# Side-chain swaps in a minibinder against an acyl-CoA thioesterase

The target was an acyl-CoA thioesterase from Hyphomicrobiales.

Target sequence: MFRTTLPLRFGDCDPSGIAYYPSYLKLMDGAIEDFFESLGAPRRRMIEETRIGTPTITLELTFLKPGFQGDILHFAIAVRTIGRTSLDLGHTVSTNGDTLWTARHRLVATDLDTHTSRPWPDDLRQKLLPHLET

Starting binder: MINIKDYKFIIKIEPIYDKKTGKVSAVKIKVTDADGDEEVYYFPTDKKSLDLSDLFELLKKIF

Structure prediction before any mutation:
């Protein structure tokens, strides 16, 4: 399971200091970028060299508790399924031991030149395997 | 009407495909509140695929 932390900043919140729900997608995108970078696949290299994108097929978010400005968000990313061209992730976001929200998230590896799905590169697939959870 | 102040709600985002092309033609967003009340939104799109920044912009139209 990959773990990273991101602060909940002023710009992520509504005027009352409660996290603005759409902002969580931007933070989740950053956590996914950090995950791929930890696997040797920084986003810049994926886009410019490998020519692979990871658009979202489906996303289901379950919100449990509010986040507040200044909270340190702990993102946990579980790899649930590694398909030939797809990747099923589970996201859990917590602060101070409280789970704020979870997500079920399906990505597809996409060739940026043809805009069609493609297999995950072999080296990236090998790096994903140790993160697979049952 | 959705009551987002009572936490424990679900947002589900999934594509709608054009039967003719097999490509995404719209994004369906369903929001379910703690009482089980649902709101469904459909956003037409001509994009070939949707990243999280695209979905962020769509959610802003709801929230």
């Amino acid at each position: 399971m990959f773990r990273t932390t991101l602060p909940l900043r002023f710009g992520d919140c509504d005027p009352s200091g409660i996290a603005y729900y759409p902002s969580y997608l931007k933070l989740m995108d950053g956590a996914i970028e950090d995950f791929f970078e930890s696997l040797g696949a920084p986003r810049r290299r994926m886009i410019e060299e490998t020519r692979i994108g990871t658009p979202t097929i489906t996303l289901e978010l379950t919100f449990l508790k509010p986040g507040f400005q200044g909270d340190i968000l702990h993102f946990a990313i579980a790899v649930r399924t590694i398909g030939r061209t797809s990747l099923d992730l589970g996201h859990t976001v917590s602060t101070n031991g409280d789970t704020l929200w979870t997500a079920r998230h399906r990505l597809v590896a996409t060739d940026l030149d043809t805009h069609t799905s493609r297999p995950w590169p072999d080296d990236l697939r090998q790096k994903l395997l140790p993160h697979l959870e049952t | 009407m959705i009551n987002i102040k009572d936490y424990k709600f679900i947002i589900k985002i999934e594509p709608i495909y054009d039967k003719k092309t097999g490509k995404v033609s719209a994004v369906k967003i369903k929001v379910t509140d703690a009482d089980g009340d649902e709101e469904v939104y459909y956003f037409p799109t001509d994009k070939k695929s949707l990243d999280l920044s695209d979905l962020f912009e769509l959610l802003k139209k709801i929230f």

Every structure and binding outcome here came from prediction, and none was measured.

## 1. I4V + L59F

Predicted affinity for I4V + L59F declined from the starting binder, which served as the reference. In the binder's helix, F59 kept leucine's contacts with target P22 and L25 and also reached L61. In a loop, V4 stayed against target Y21 and added a backbone hydrogen bond to it. However, binder I10, F56 and K60 lost touch with target T62, S23 and Y20, respectively. The larger ring may have shifted the helix, though neither swap was tested alone.

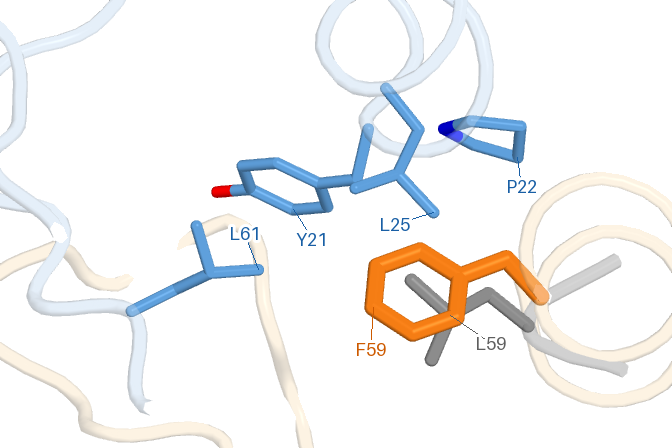
L59F beside target Y21, P22, L25 and L61, with the old side chain in gray, the new one in orange and target residues in blue. These views use one predicted model apiece and draw its polar contacts as dashes; the text follows the consensus of the predictions, so the two can differ.

## 2. I10V

Modelling suggested that I10V left recognition of the target about the same. On the binder's first strand, valine rested against target E60 and T62 just as isoleucine had, so the extra carbon seemed dispensable. Elsewhere, binder I4 slipped off target Y21.

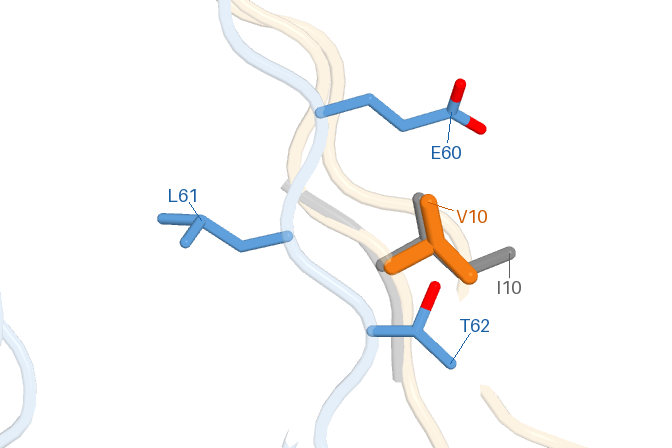
I10V with target E60, L61 and T62.

## 3. I11Q

With the reference as the baseline, I11Q sharply lowered predicted affinity. Glutamine preserved the strand's backbone hydrogen bond to target L61 but gave up isoleucine's packing against L61 and F63. Binder Y7 also left target K65 and P66, and gains such as a salt bridge from binder K12 to target E60 did not compensate. A polar amide was probably a poor match for this hydrophobic patch.

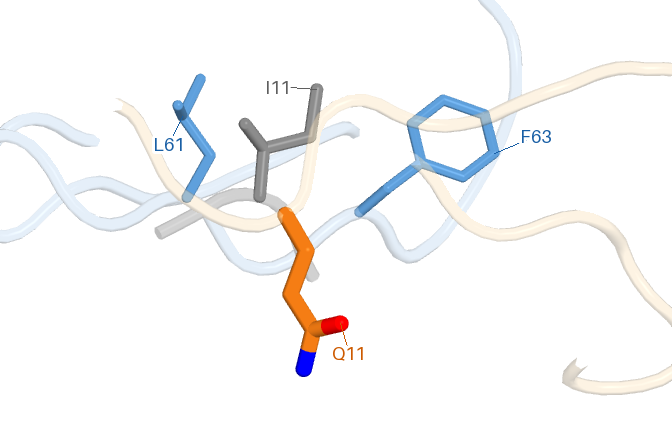
I11Q with target L61 and F63.

## 4. L50V + F63M

Consider L50V + F63M: computed affinity was neither clearly raised nor lowered. Both swaps sat in binder loops. V50 retained the main-chain hydrogen bond with target T56, and M63 covered target Y21 and P22 as phenylalanine had. A flexible nonpolar side chain apparently could stand in for the ring. Without a gain, the swaps were not kept.

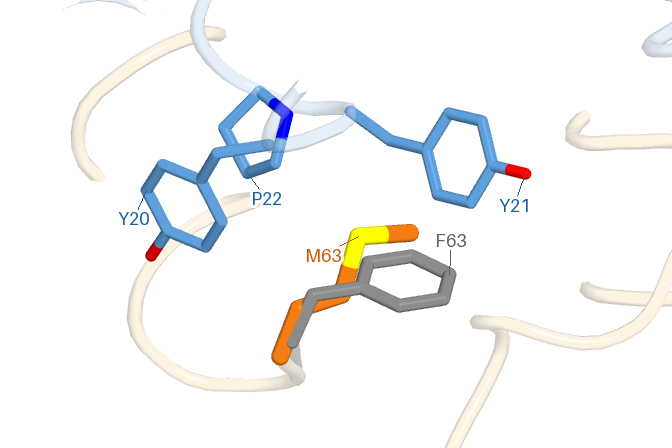
Binder F63M near target Y20, Y21 and P22.

## 5. Y7V + F9L

With Y7V + F9L in place, the modelled binder plausibly bound about as well as the reference. Loop residue Y7 had spread across target Y21 and F63 through P66, whereas valine packed only against P66 and made a backbone hydrogen bond to Y21. On the strand, L9 lost its packing against target F63 but kept the backbone bond there and its contact with Y21. These aromatic rings seemed to matter less than their broad footprint implied.

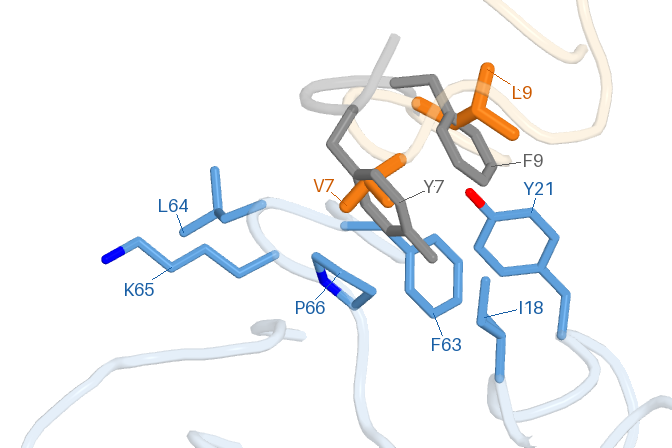
Y7V + F9L among target I18, Y21, F63, L64, K65 and P66.

## 6. E14K + F63L

The E14K + F63L design showed essentially unchanged predicted binding. Strand position 14 only grazed target I57 and T58 with either charge, which may explain why the reversal was tolerated. Binder L63 held on to target P22 and let go of Y21, again suggesting that the last residue did not need a ring.

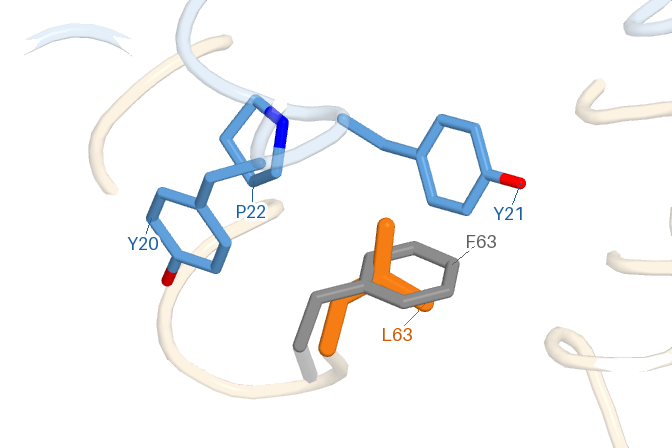
Binder F63L near target Y20, Y21 and P22.

## 7. L52K + L59V

For L52K + L59V, the affinity prediction was a steep decline from the reference. Helix residue L52 had nestled against target M28, D29 and H105. Lysine kept only D29 among these, while forming hydrogen bonds to target T54. Binder V59 still met target P22 and L25. Lost hydrophobic packing at position 52 looked the likelier cause, although the smaller valine could have contributed.

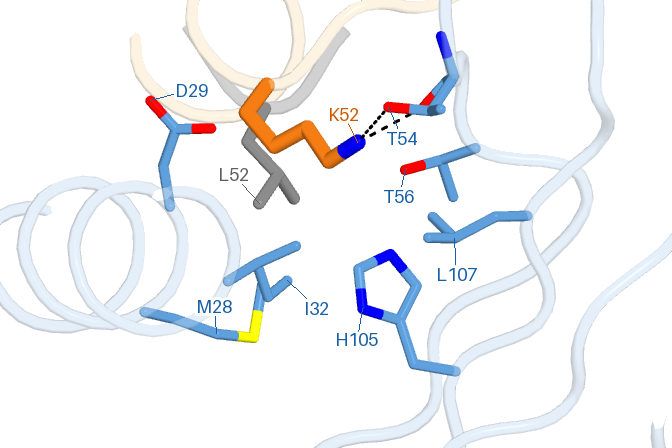
L52K with target M28, D29, I32, T54, T56, H105 and L107.

## 8. L52N + K60L

Modelling suggested that L52N + K60L greatly hindered recognition. Asparagine stayed against target D29 and hydrogen-bonded to the backbone of L25, but like lysine it lost M28 and H105. Further along the helix, L60 kept lysine's contacts with target Y20 and P22, while binder F56 and F63 came away from S23 and P22, respectively. Both polar replacements at 52 pointed to a need for a hydrophobic side chain, though each came with another swap.

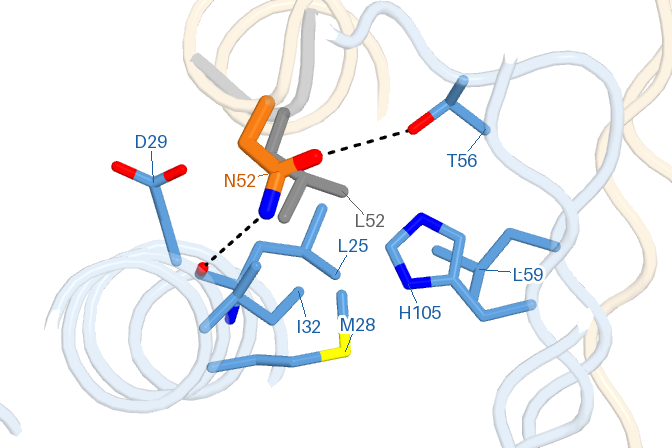
L52N with target L25, M28, D29, I32, T56, L59 and H105.

## 9. K8L + F9Y

Against the reference, K8L + F9Y lowered expected affinity. Just before the binder's strand, L8 still touched target L64 but lacked the backbone hydrogen bond that K8 had made with target F63. Y9 reproduced phenylalanine's contacts with target Y21 and F63. Binder I4 and I10 also lost target Y21 and T62, respectively, but that had happened without penalty in design 5. Looser strand pairing or the added hydroxyl may have been responsible.

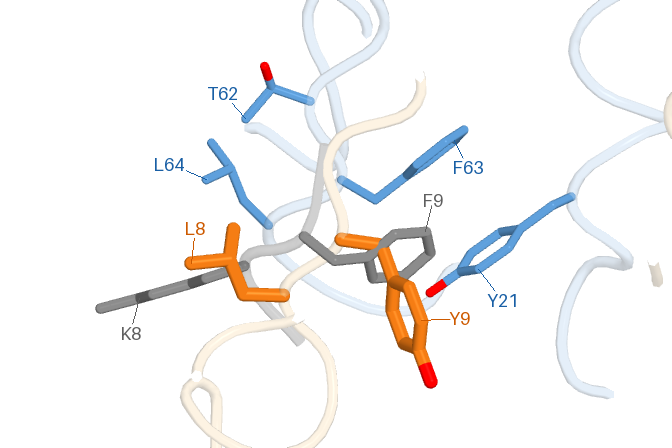
K8L + F9Y beside target Y21, T62, F63 and L64.

## 10. L55T

Take L55T: relative to the reference, predicted affinity fell. The helix leucine had leaned on target T56, whereas threonine touched target L25 instead. Binder L50 picked up packing against T56, and K48 gained a hydrogen bond to target H115. Even so, the shorter, more polar threonine probably filled the space less well, and its beta-branching is generally less suited to a helix.

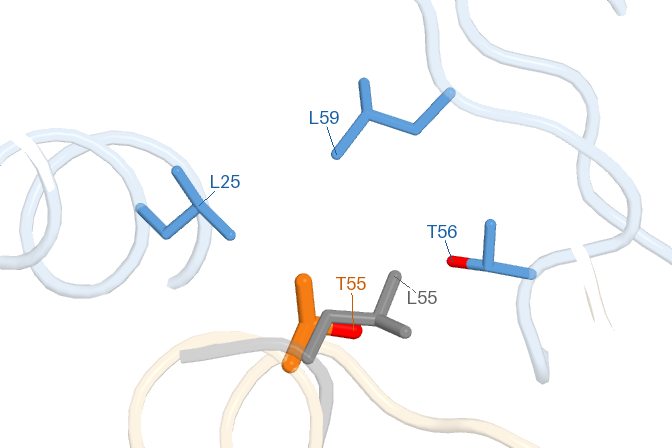
L55T with target L25, T56 and L59.

## 11. F56M

With F56M in place, the binder plausibly bound better, according to the prediction. Phenylalanine had reached from the helix to target P22, S23 and K26. Methionine kept P22 and exchanged the polar partners for L25. Its flexible chain may have fitted the nonpolar part of the target helix more comfortably than a rigid ring. This design became the reference.

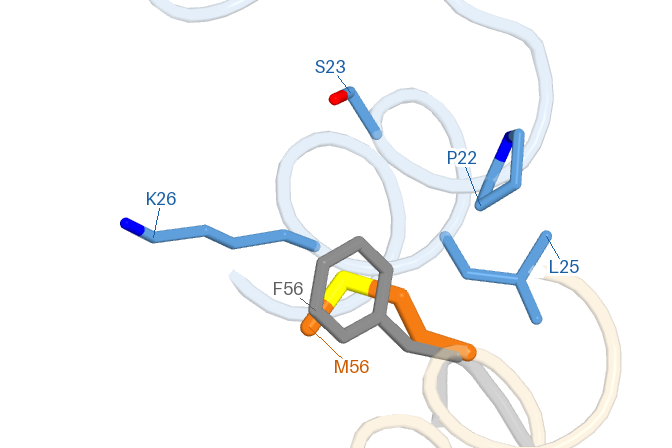
F56M against target P22, S23, L25 and K26.

## 12. M56W + L59R

The M56W + L59R design showed greatly reduced predicted binding. Both helix positions kept target P22 but lost L25, with tryptophan touching S23 instead. Binder I11, L55 and K60 also lost packing against target L61, T56 and Y20, respectively, despite some gains elsewhere. A bulky ring, a charge beside a hydrophobic surface, or both could have disturbed the fit.

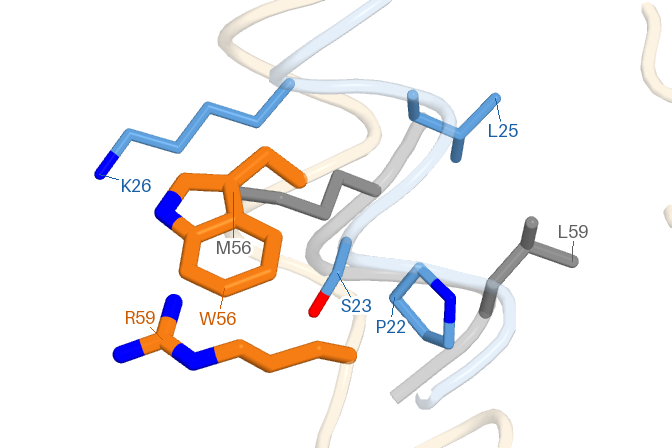
M56W + L59R against target P22, S23, L25 and K26.

## 13. L50I

The computed affinity for L50I declined from the reference. This loop residue made the same backbone hydrogen bond with target T56 before and after, so the contacts did not explain the drop. Beta-branching alone was an unconvincing reason, since valine had been tolerated here in design 4.

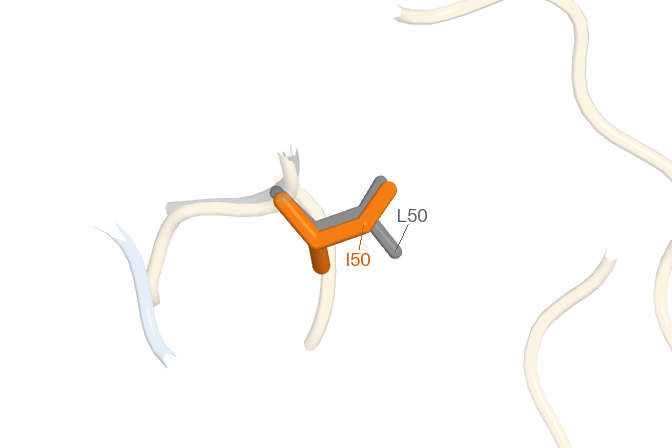
L50I, with no target residue near enough to draw.

## 14. K5L

Modelling suggested that K5L had little effect on recognition. Neither lysine nor leucine at this loop position made lasting contact with the target, so the added hydrophobic surface presumably had nothing to engage.

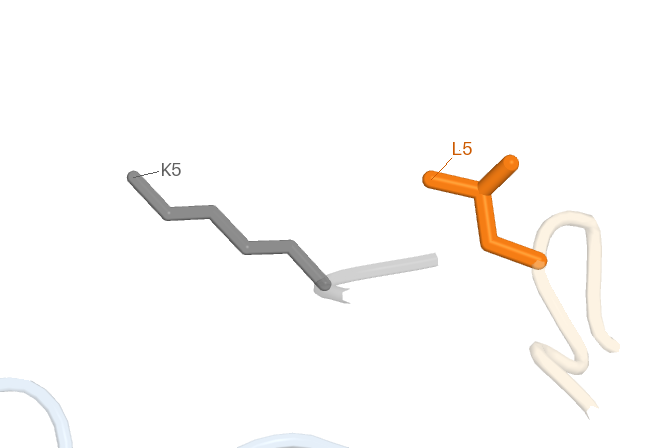
K5L with the old binder overlaid on the new pose and no target residue near enough to draw.

## 15. P15V + D35N

With the reference as the baseline, P15V + D35N raised predicted affinity. Proline had only brushed target I57 and T58. Valine packed against I57 and formed a backbone hydrogen bond with it, while binder E14 settled against target T58. Proline lacks a backbone NH and valine favors strands, so the swap probably let the pairing extend. Loop position 35 had no stable target contact either way, making P15V the likelier contributor, though it was not isolated. Both swaps joined F56M in the new reference.

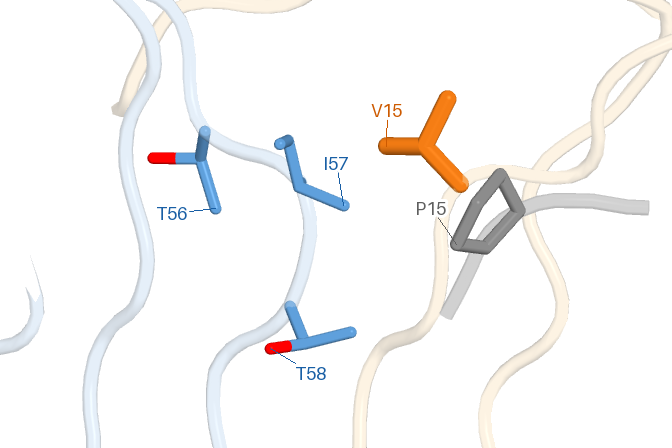
P15V alongside target T56, I57 and T58.

## 16. I10V

Consider I10V on this updated reference: expected affinity stayed about level. Valine again matched isoleucine's contacts with target E60 and T62, suggesting that either branched side chain served on this more polar face of the strand. The reference kept I10.

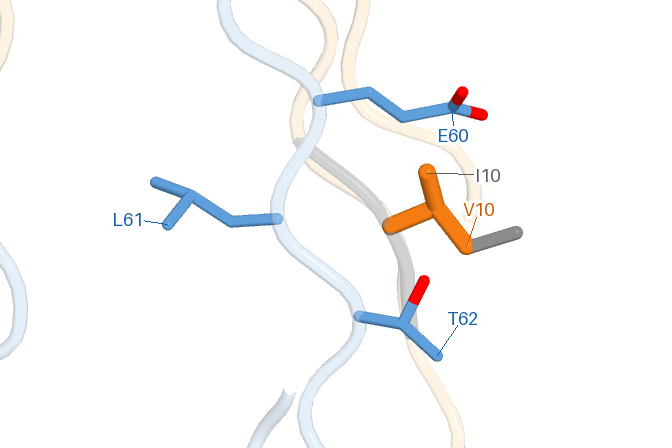
I10V beside target E60, L61 and T62.

## The resulting binder and what the target favored

The best design carried P15V + D35N + F56M. It was predicted to bind far better than the start, with a confidently modelled interface.

Final sequence: MINIKDYKFIIKIEVIYDKKTGKVSAVKIKVTDANGDEEVYYFPTDKKSLDLSDLMELLKKIF

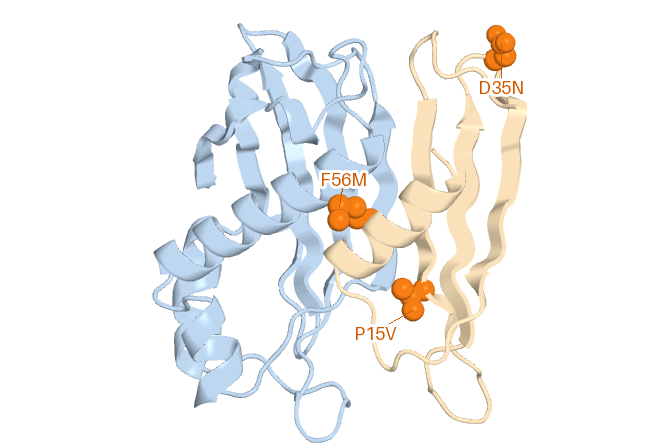
The whole final complex, with the target in pale blue, the binder in pale orange and the side chains changed by P15V + D35N + F56M as orange spheres.

The predictions favored a continuous strand pairing, with binder positions 9, 11, 13 and 15 bonded through their backbones to target F63, L61, L59 and I57, respectively. Position 11 did best with hydrophobic isoleucine, and position 15 appeared to prefer a strand-forming residue with a free NH.

On the binder's helix, they favored nonpolar side chains of moderate size: L52 against target M28 and H105, L55 against T56, and M56 and L59 over P22 and L25. The evidence for 52 and 59 came only from paired swaps. Binder positions 7, 9, 10 and 63 accepted smaller nonpolar residues, and 5 and 14 tolerated changes in charge.

The predictions disfavored designs with polar or charged residues at binder positions 11, 52, 55 or 59, or with large rings at 56 or 59, as well as L50I and K8L + F9Y. New hydrogen bonds or salt bridges did not rescue designs that gave up the central hydrophobic packing.